# Mutating a minibinder against a DinB family protein

Target, a DinB family protein: MLVEQQEVLILKTEKEEEWCKVEMINISLYCNDLMDSDMKGARNYRIPLTSKEVRGMRLSSVIIMHQDLWPLFEEIQTMRNKYFNTELFKSSIHTRIVPDKWSVAESIYHCYLLLKLTRITSAYYLPIACFYMKFRRPKVKRYIDDMENIYRKKTMKAPFILKPKMKKEYTLKELRDLLEEETEKMKACVSSLTKEQCYWIRYPDPVPKYPNVMQVMKLLKIHEEHHYTVVTKRECQFRG

Starting minibinder: MSEKELVKKLRAILRKIASIMLLIFNPIPTEDGDDDDPKGPDKFTPEQIEYYFKQMKEFNKKGFPDDD

Folding the sequences together gives this model.
Amino acid sequence: MLVEQQEVLILKTEKEEEWCKVEMINISLYCNDLMDSDMKGARNYRIPLTSKEVRGMRLSSVIIMHQDLWPLFEEIQTMRNKYFNTELFKSSIHTRIVPDKWSVAESIYHCYLLLKLTRITSAYYLPIACFYMKFRRPKVKRYIDDMENIYRKKTMKAPFILKPKMKKEYTLKELRDLLEEETEKMKACVSSLTKEQCYWIRYPDPVPKYPNVMQVMKLLKIHEEHHYTVVTKRECQFRG
Amino acid sequence: MSEKELVKKLRAILRKIASIMLLIFNPIPTEDGDDDDPKGPDKFTPEQIEYYFKQMKEFNKKGFPDDD
């Protein structure tokens, strides 16, 4: 039934994101009811019930996370500073210098979309995965967190929901602000995870072979930097 | 309900959520373009729909590698 309903909605692209949100909400309602009936003492696992709650998630002014996670977010900031301070990122960012390839702004917005959708789905997935882990009682035997750059050797086409369809010409500052806002929300999503949870809980991405939470945070940096490298190389080659 | 039944239900729920997440994370390998091509379709093509639903069905059935 779920698969059949998704097939209908996917054929109608204007409704695909909305259908995914509705389905996530319905699953979350069922999970919250299940958790409430059996586990009052473990009520740290609050699952957002609406798209508005997911978008509005906040932590205190101090985000505390285990020591292995913190450096990954610092690396993302360092990488962004490197590219956003270049002259290539400061002028003519909406012009497609090659008509058949994304502009600088489109590349940034695409990275924002992946980060945002990863954060939105993580807000549902991670609390449920943590609750499941509590009952599975797995033993984390190895703390594997290395991540290969999967974009170096393969030509891949972005899913249509990640195509950068911007409603206005964002300034560079606005694009940076979109990235930074979603980055802070992602920090909030993962800040309550223990070390064991970060290394055991896996994401359903077969290309990098089902990465754990640590590896996904690395992959977000790798993906974003890949696009900045590609667009920088193109701009340097064609601007003369 | 028993703990075994709870674990089984939670696994099924996680697989459903994860199958939806495949729509976001699983780029389609292609020979005729790269990942920054604005000419591509503005919606899922029939081929992409078939690919994603195959991936979703497989994941719902098997789960992660090493998953019981």

All structures and binding effects described here are computed estimates that have not been tested by experiment.

## Step 1: Pro27His and Lys39Asn

Pro27His with Lys39Asn is flagged as a predicted affinity gain. Both lie in the binder's long loop. His27 rests against target Met156, as proline did, while Asn39 gives up lysine's salt bridge to target Asp100. Elsewhere, binder Ile24 and Phe44 reach target Ile161 and Pro159. The loop may be settling more favorably, although neither mutation can be credited alone. This variant becomes the parent sequence, the best design so far and the basis for further mutation.

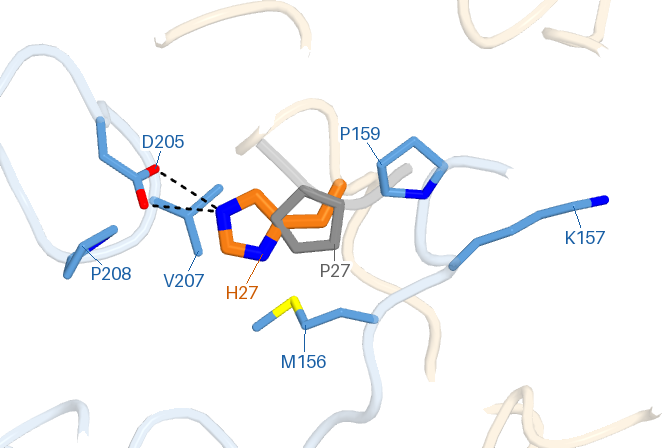
Pro27His near target Met156, Lys157 and Pro159, with the old side chain gray, the new one orange and target residues blue. Here and below, any dashes link polar atoms that lie close in one sampled model; some don't hold up in repeat predictions, and the text doesn't count them.

## Step 2: Leu10Ala and Asp42Gly

Against the parent sequence, Leu10Ala with Asp42Gly likely loses on binding by a wide margin. In the binder's first helix, Leu10 lies against target Phe131 and Tyr132, whereas the short alanine reaches only Phe131. In the loop, glycine removes Asp42's salt bridges to target Lys163 and Lys165. Poorer hydrophobic packing, lost charge pairing or both could be responsible. The pair is discarded.

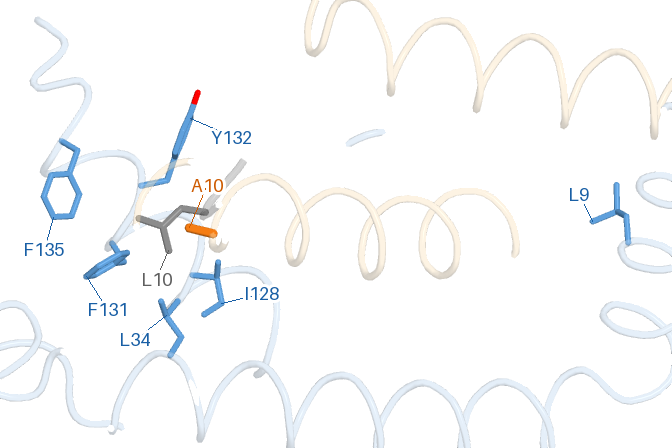
Leu10Ala beside target Phe131, Tyr132 and Phe135.

## Step 3: Asn26Leu, Asp35Glu and Gly63Val

Built from the parent sequence, the Asn26Leu, Asp35Glu and Gly63Val variant is predicted to be the stronger binder. In the loop, Leu26 only grazes the target, like the asparagine before it, and Glu35 loses aspartate's faint contacts. In the second helix, valine adds packing against target Arg202 where glycine had no lasting contact. That is a plausible source of the gain, though it is not isolated. All three mutations join the parent sequence.

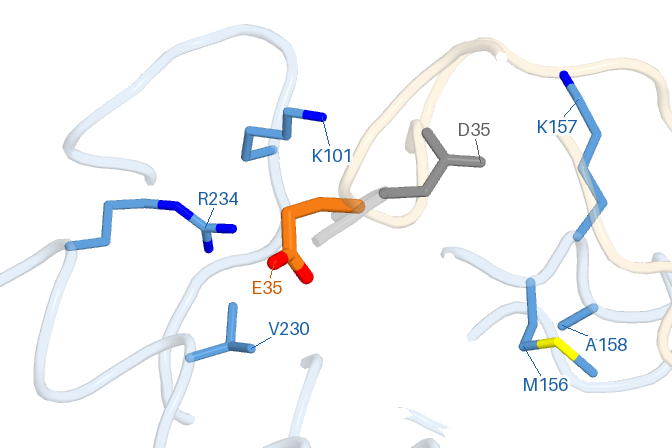
Asp35Glu with target Lys101, Met156 and Arg234.

## Step 4: His27Tyr and Thr30Ser

His27Tyr with Thr30Ser is predicted to be binding-neutral. The longer tyrosine keeps histidine's contacts and adds hydrogen bonds to target His110 and His223. Ser30 retains the backbone pairing with target Thr155 but packs less extensively than threonine. These effects may cancel, and the parent sequence stays.

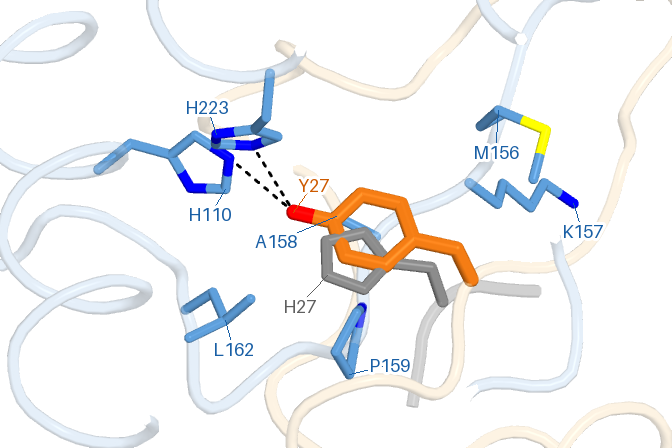
His27Tyr among target His110, Met156 and His223.

## Step 5: Met21Tyr, Pro29Met and Thr30Gln

In the model, Met21Tyr, Pro29Met and Thr30Gln together seem strongly unfavorable to binding. Flexible Met21, in the first helix, fits among target Thr121, Tyr125, Tyr203 and Pro204; the rigid tyrosine loses Tyr125 and meets Asp205. In the loop, Met29 largely leaves target Met156, Gln30 loses the hydrogen bonds to target Thr155, and binder Ile28 no longer pairs with the backbone of target Lys157. A poorer helix fit or a loosened loop could each explain the loss. None is kept.

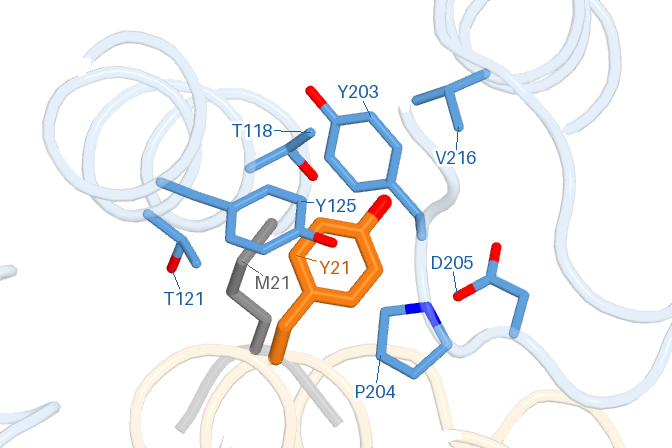
Met21Tyr among target Thr121, Tyr125, Tyr203 and Pro204.

## Step 6: Asp32Asn and Phe44Leu

With Asp32Asn and Phe44Leu in the binder's loop, predicted affinity holds steady. Position 32 has little target contact in either form. Leu44 keeps target Phe160 and trades Pro159 for Leu9, suggesting that an aliphatic side chain can replace the ring. The parent sequence is retained.

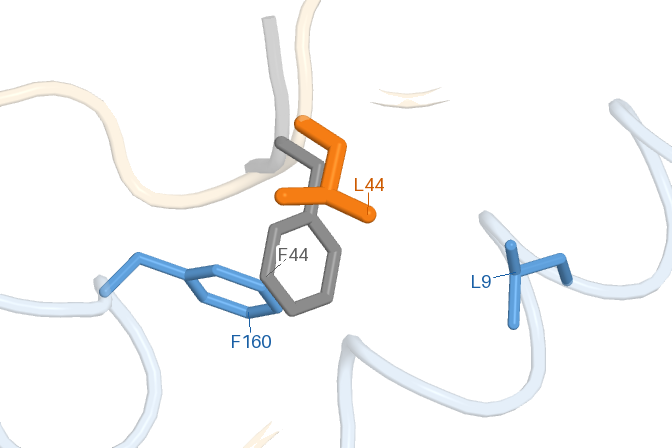
Phe44Leu near target Leu9 and Phe160, with the old binder superimposed on the new pose.

## Step 7: Asp37Glu, Lys43Arg and Phe53Tyr

The flag on Asp37Glu, Lys43Arg and Phe53Tyr is a probable lack of effect on computed affinity. In the loop, the longer Glu37 forms a salt bridge with target Lys157, while Arg43, like lysine, only brushes target Phe160. Tyr53, in the second helix, newly meets target Trp19. The added contacts bring no evident benefit, and the mutations are dropped.

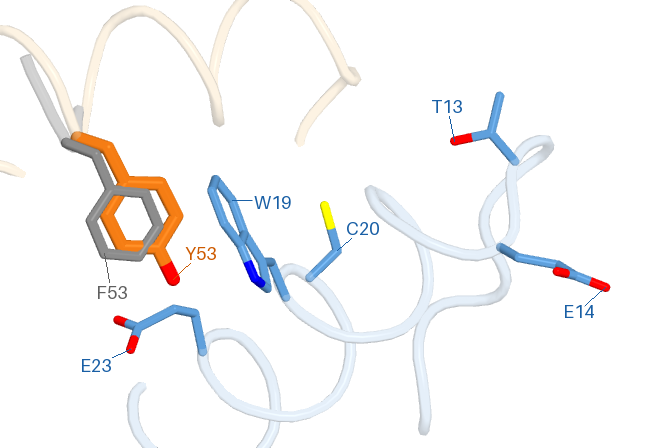
Phe53Tyr near target Trp19 and Glu23.

## Step 8: Ser19Leu, Leu22Phe and Val63Ala

Compared with the parent sequence, Ser19Leu, Leu22Phe and Val63Ala are expected to lose on binding. In the first helix, position 19 makes no lasting target contact either way, and Phe22 covers target Pro204 and Pro206 as leucine did. Ala63 no longer reaches target Arg202, and binder Thr30 loses several contacts. The loss is consistent with a role for the Arg202 contact, without proving it. The variant is rejected.

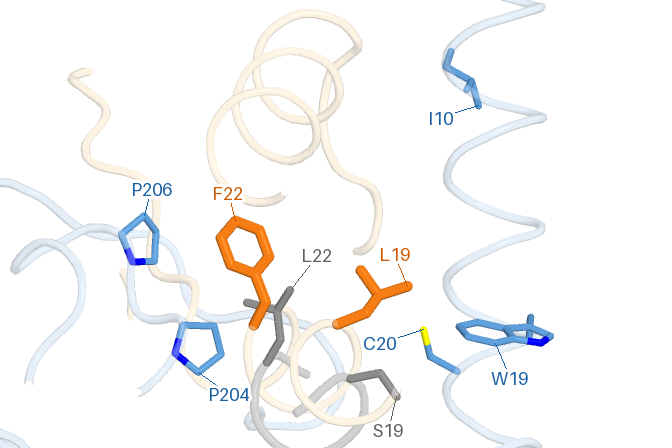
Leu22Phe and Ser19Leu with target Trp19, Pro204 and Pro206.

## Step 9: Asp36Ser and Val63Tyr

The Asp36Ser and Val63Tyr variant is modeled as neither stronger nor weaker than the parent sequence. Ser36 stays against target Trp102 and adds a backbone hydrogen bond to it. Tyr63 keeps target Arg202, hydrogen-bonds to it and reaches Tyr210, but binder Phe59 and Lys62 lose interactions with that tyrosine. This looks like an even exchange, and it is not carried forward.

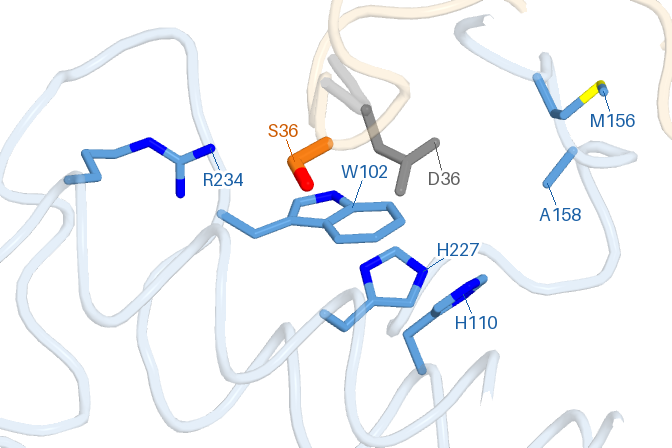
Asp36Ser near target Trp102 and Arg234.

## Step 10: Ile28Glu, Glu35Asp and Phe53Asn

Ile28Glu, Glu35Asp and Phe53Asn are computed to be neutral as a set. Glu28 preserves the hydrogen bond to target Lys157, which uses only backbone atoms. Restoring Asp35 yields just glancing contacts, hinting that Glu35 did not drive the gain in step 3. Position 53 remains clear of the target. The parent sequence stands.

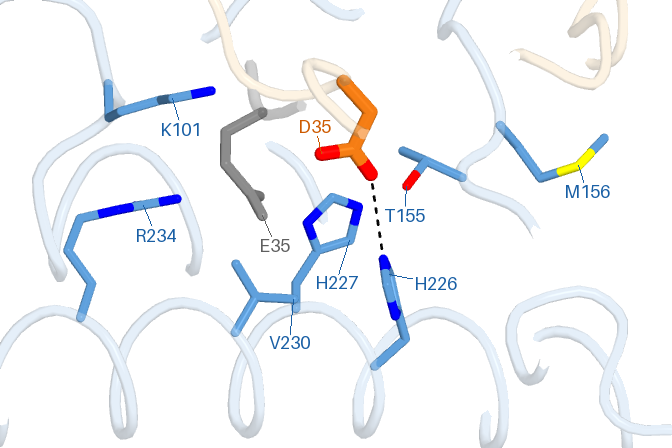
Glu35Asp near target Thr155, Met156, His226 and His227.

## Step 11: Gly33His, Gln55Asp and Phe64Leu

Placed in the parent sequence, Gly33His, Gln55Asp and Phe64Leu appear inconsequential for predicted binding. His33 shifts a backbone hydrogen bond from target Thr155 to Lys101. Asp55, in the second helix, keeps target Pro206 and adds a salt bridge to Lys209 and a hydrogen bond to Tyr210. The smaller Leu64 holds target Tyr132 but loses Tyr125, possibly offsetting those additions. None is adopted.

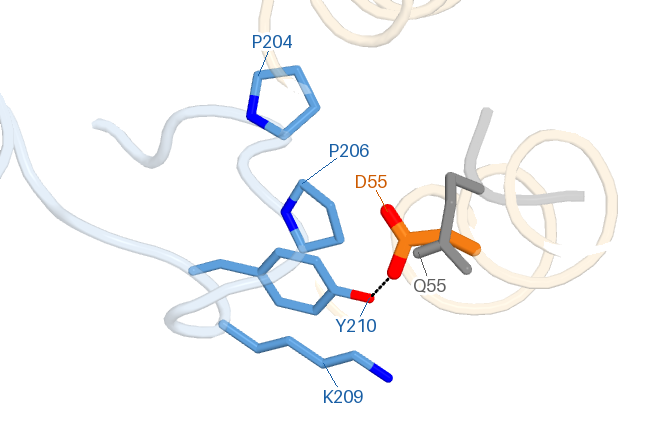
Gln55Asp beside target Pro206, Lys209 and Tyr210.

## Step 12: Leu22Met, Ile28Lys and Phe53Glu

When Leu22Met, Ile28Lys and Phe53Glu modify the binder, its expected affinity stays level. Met22 preserves the nonpolar contact with target Pro204 and Pro206. Lys28 moves its backbone pairing from target Lys157 to Met156, and Glu53, like phenylalanine, has no lasting partner on the target. Position 28 thus seems to accept either charge. The parent sequence is unchanged.

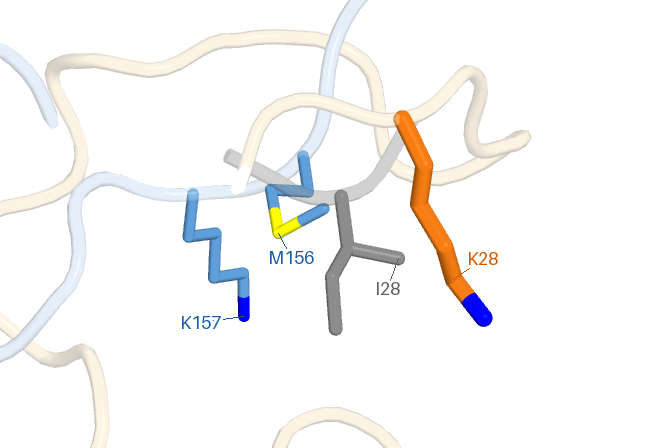
Ile28Lys beside target Met156 and Lys157.

## Step 13: Phe44Leu and Val63Gln

Phe44Leu with Val63Gln is flagged as probably leaving modeled affinity unchanged. Leu44 again contacts target Leu9 and Phe160. Gln63 lies along target Arg202 and hydrogen-bonds to the backbone of Trp200. Since valine, tyrosine and glutamine all touch Arg202, reach may matter more here than polarity. The pair is set aside.

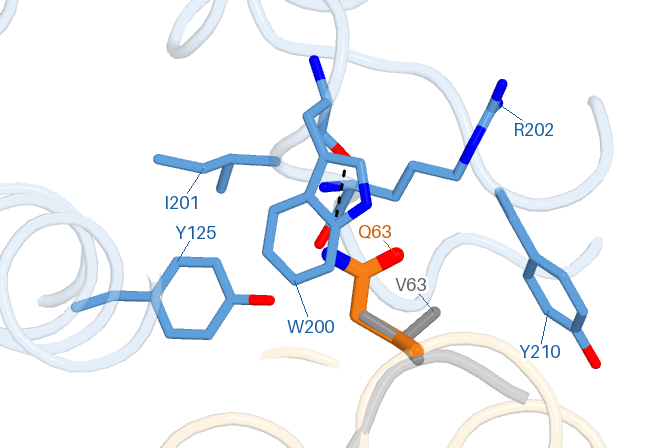
Val63Gln near target Trp200 and Arg202.

## Step 14: Arg11Lys and Lys16Ala

Arg11Lys with Lys16Ala likely ties with the parent sequence on binding. Both are in the first helix. Lys11 gains contact with target Tyr132 but still places a positive charge near Arg136, so any repulsion probably persists. Neither lysine nor alanine at position 16 engages the target. The parent sequence remains.

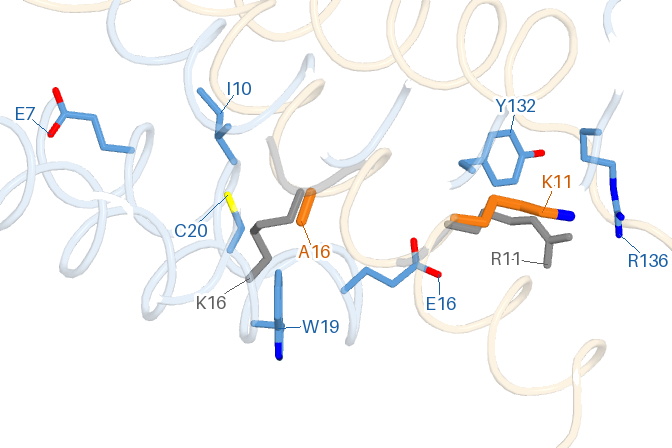
Arg11Lys and Lys16Ala with target Trp19, Tyr132 and Arg136.

## Step 15: Ile13Met and Ala18Ser

Made from the parent sequence, the Ile13Met and Ala18Ser variant is predicted to bind about equally well. In the first helix, Met13 exchanges target Ile128 for Tyr30, Cys31 and Leu34, apparently swapping one hydrophobic patch for another. Serine is small enough to sit against target Pro204 as alanine does. Neither is kept.

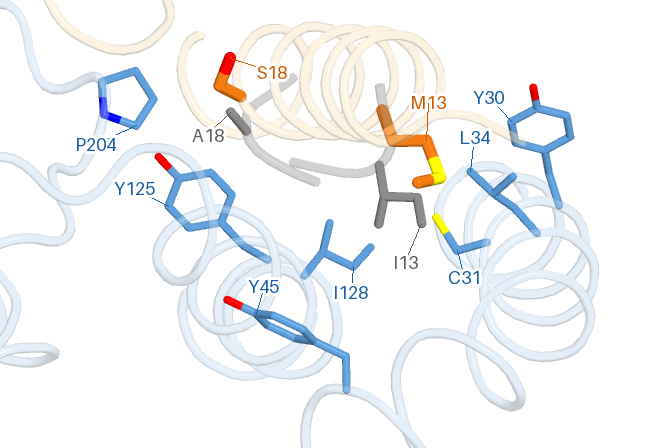
Ile13Met and Ala18Ser with target Tyr30, Cys31, Ile128 and Pro204.

## Step 16: Val7Glu, Lys16Tyr and Phe44Leu

Val7Glu, Lys16Tyr and Phe44Leu are together neutral for computed binding. In the first helix, Glu7 keeps target Tyr132 and Phe135 and forms a salt bridge with Arg136, but binder Asp67 loses its own bridge to that arginine. Tyr16 newly contacts target Gln5, Glu23 and Ile27, while Leu44 keeps only Phe160. The salt bridge seems merely to change hands, and the parent sequence stays.

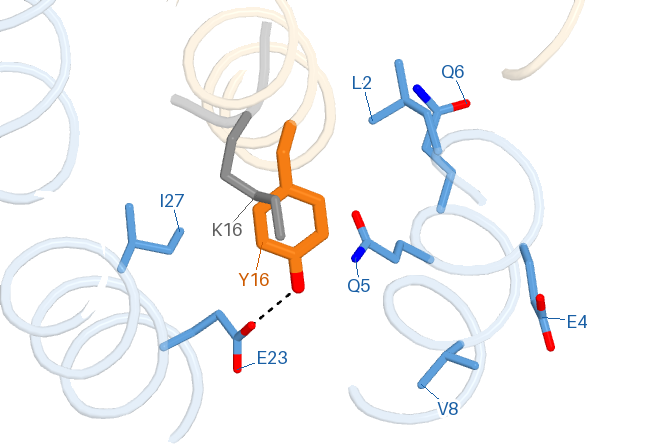
Lys16Tyr near target Gln5, Glu23 and Ile27.

## Step 17: Ala12Tyr and Gln48Arg

Ala12Tyr with Gln48Arg seems to make little difference to predicted binding. Position 12, in the first helix, stays clear of the target despite the larger ring. Arg48, in the second, only skims target Lys157, much as glutamine did. Both appear peripheral, and neither is retained.

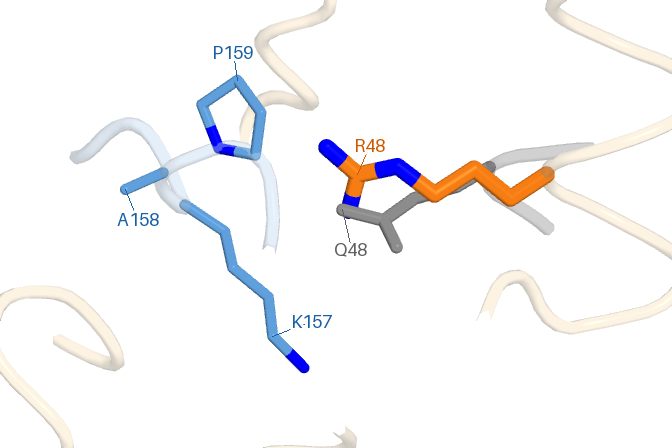
Gln48Arg near target Lys157, Ala158 and Pro159.

## What the predictions favor

The best design is the step 3 variant, carrying Asn26Leu, Pro27His, Asp35Glu, Lys39Asn and Gly63Val. Its interface is modeled with confidence, and it is predicted to bind far better than the starting design.

Final sequence: MSEKELVKKLRAILRKIASIMLLIFLHIPTEDGDEDDPNGPDKFTPEQIEYYFKQMKEFNKKVFPDDD

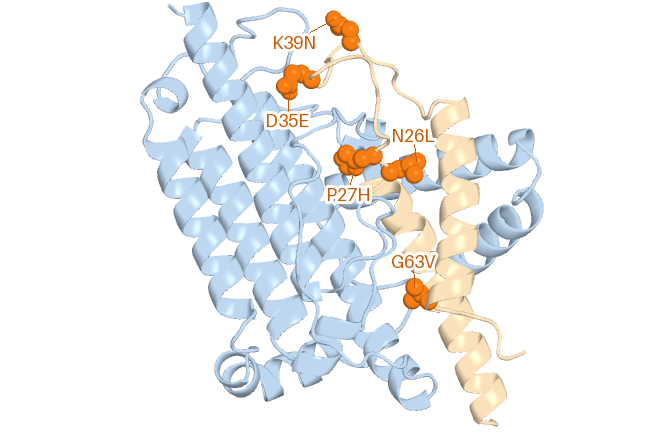
The final complex, with the target pale blue, the binder pale orange and side chains that differ from the start shown as orange spheres.

The predictions favor a hydrophobic face on the binder's first helix. Leu10 and Leu14 cover the target surface around Tyr125, Phe131 and Tyr132, while Met21, Leu22 and Phe25 meet target Tyr203 through Pro206. In the second helix, Phe59 lies against target Arg202 and Tyr210, and position 63 seems to need a side chain that reaches Arg202, as valine, tyrosine and glutamine do.

In the loop, the models favor backbone pairing with target Thr155 through Lys157, with threonine or serine at binder position 30. They also suit a ring at 27, an acid at 42 facing target Lys163 and Lys165, and a hydrophobic residue at 44 against target Phe160. Binder positions 12, 16 and 53 tolerate varied side chains.

The combinations to avoid are those that shrink Leu10 and remove Asp42, enlarge Met21 while disturbing Pro29 and Thr30, or shorten Val63 while adding bulk at 19 and 22. Each was tested only as a group, so the responsible mutations remain uncertain. Extra contacts at the edges repeatedly leave predicted affinity level, which favors preserving the hydrophobic face and the loop's backbone pairing first.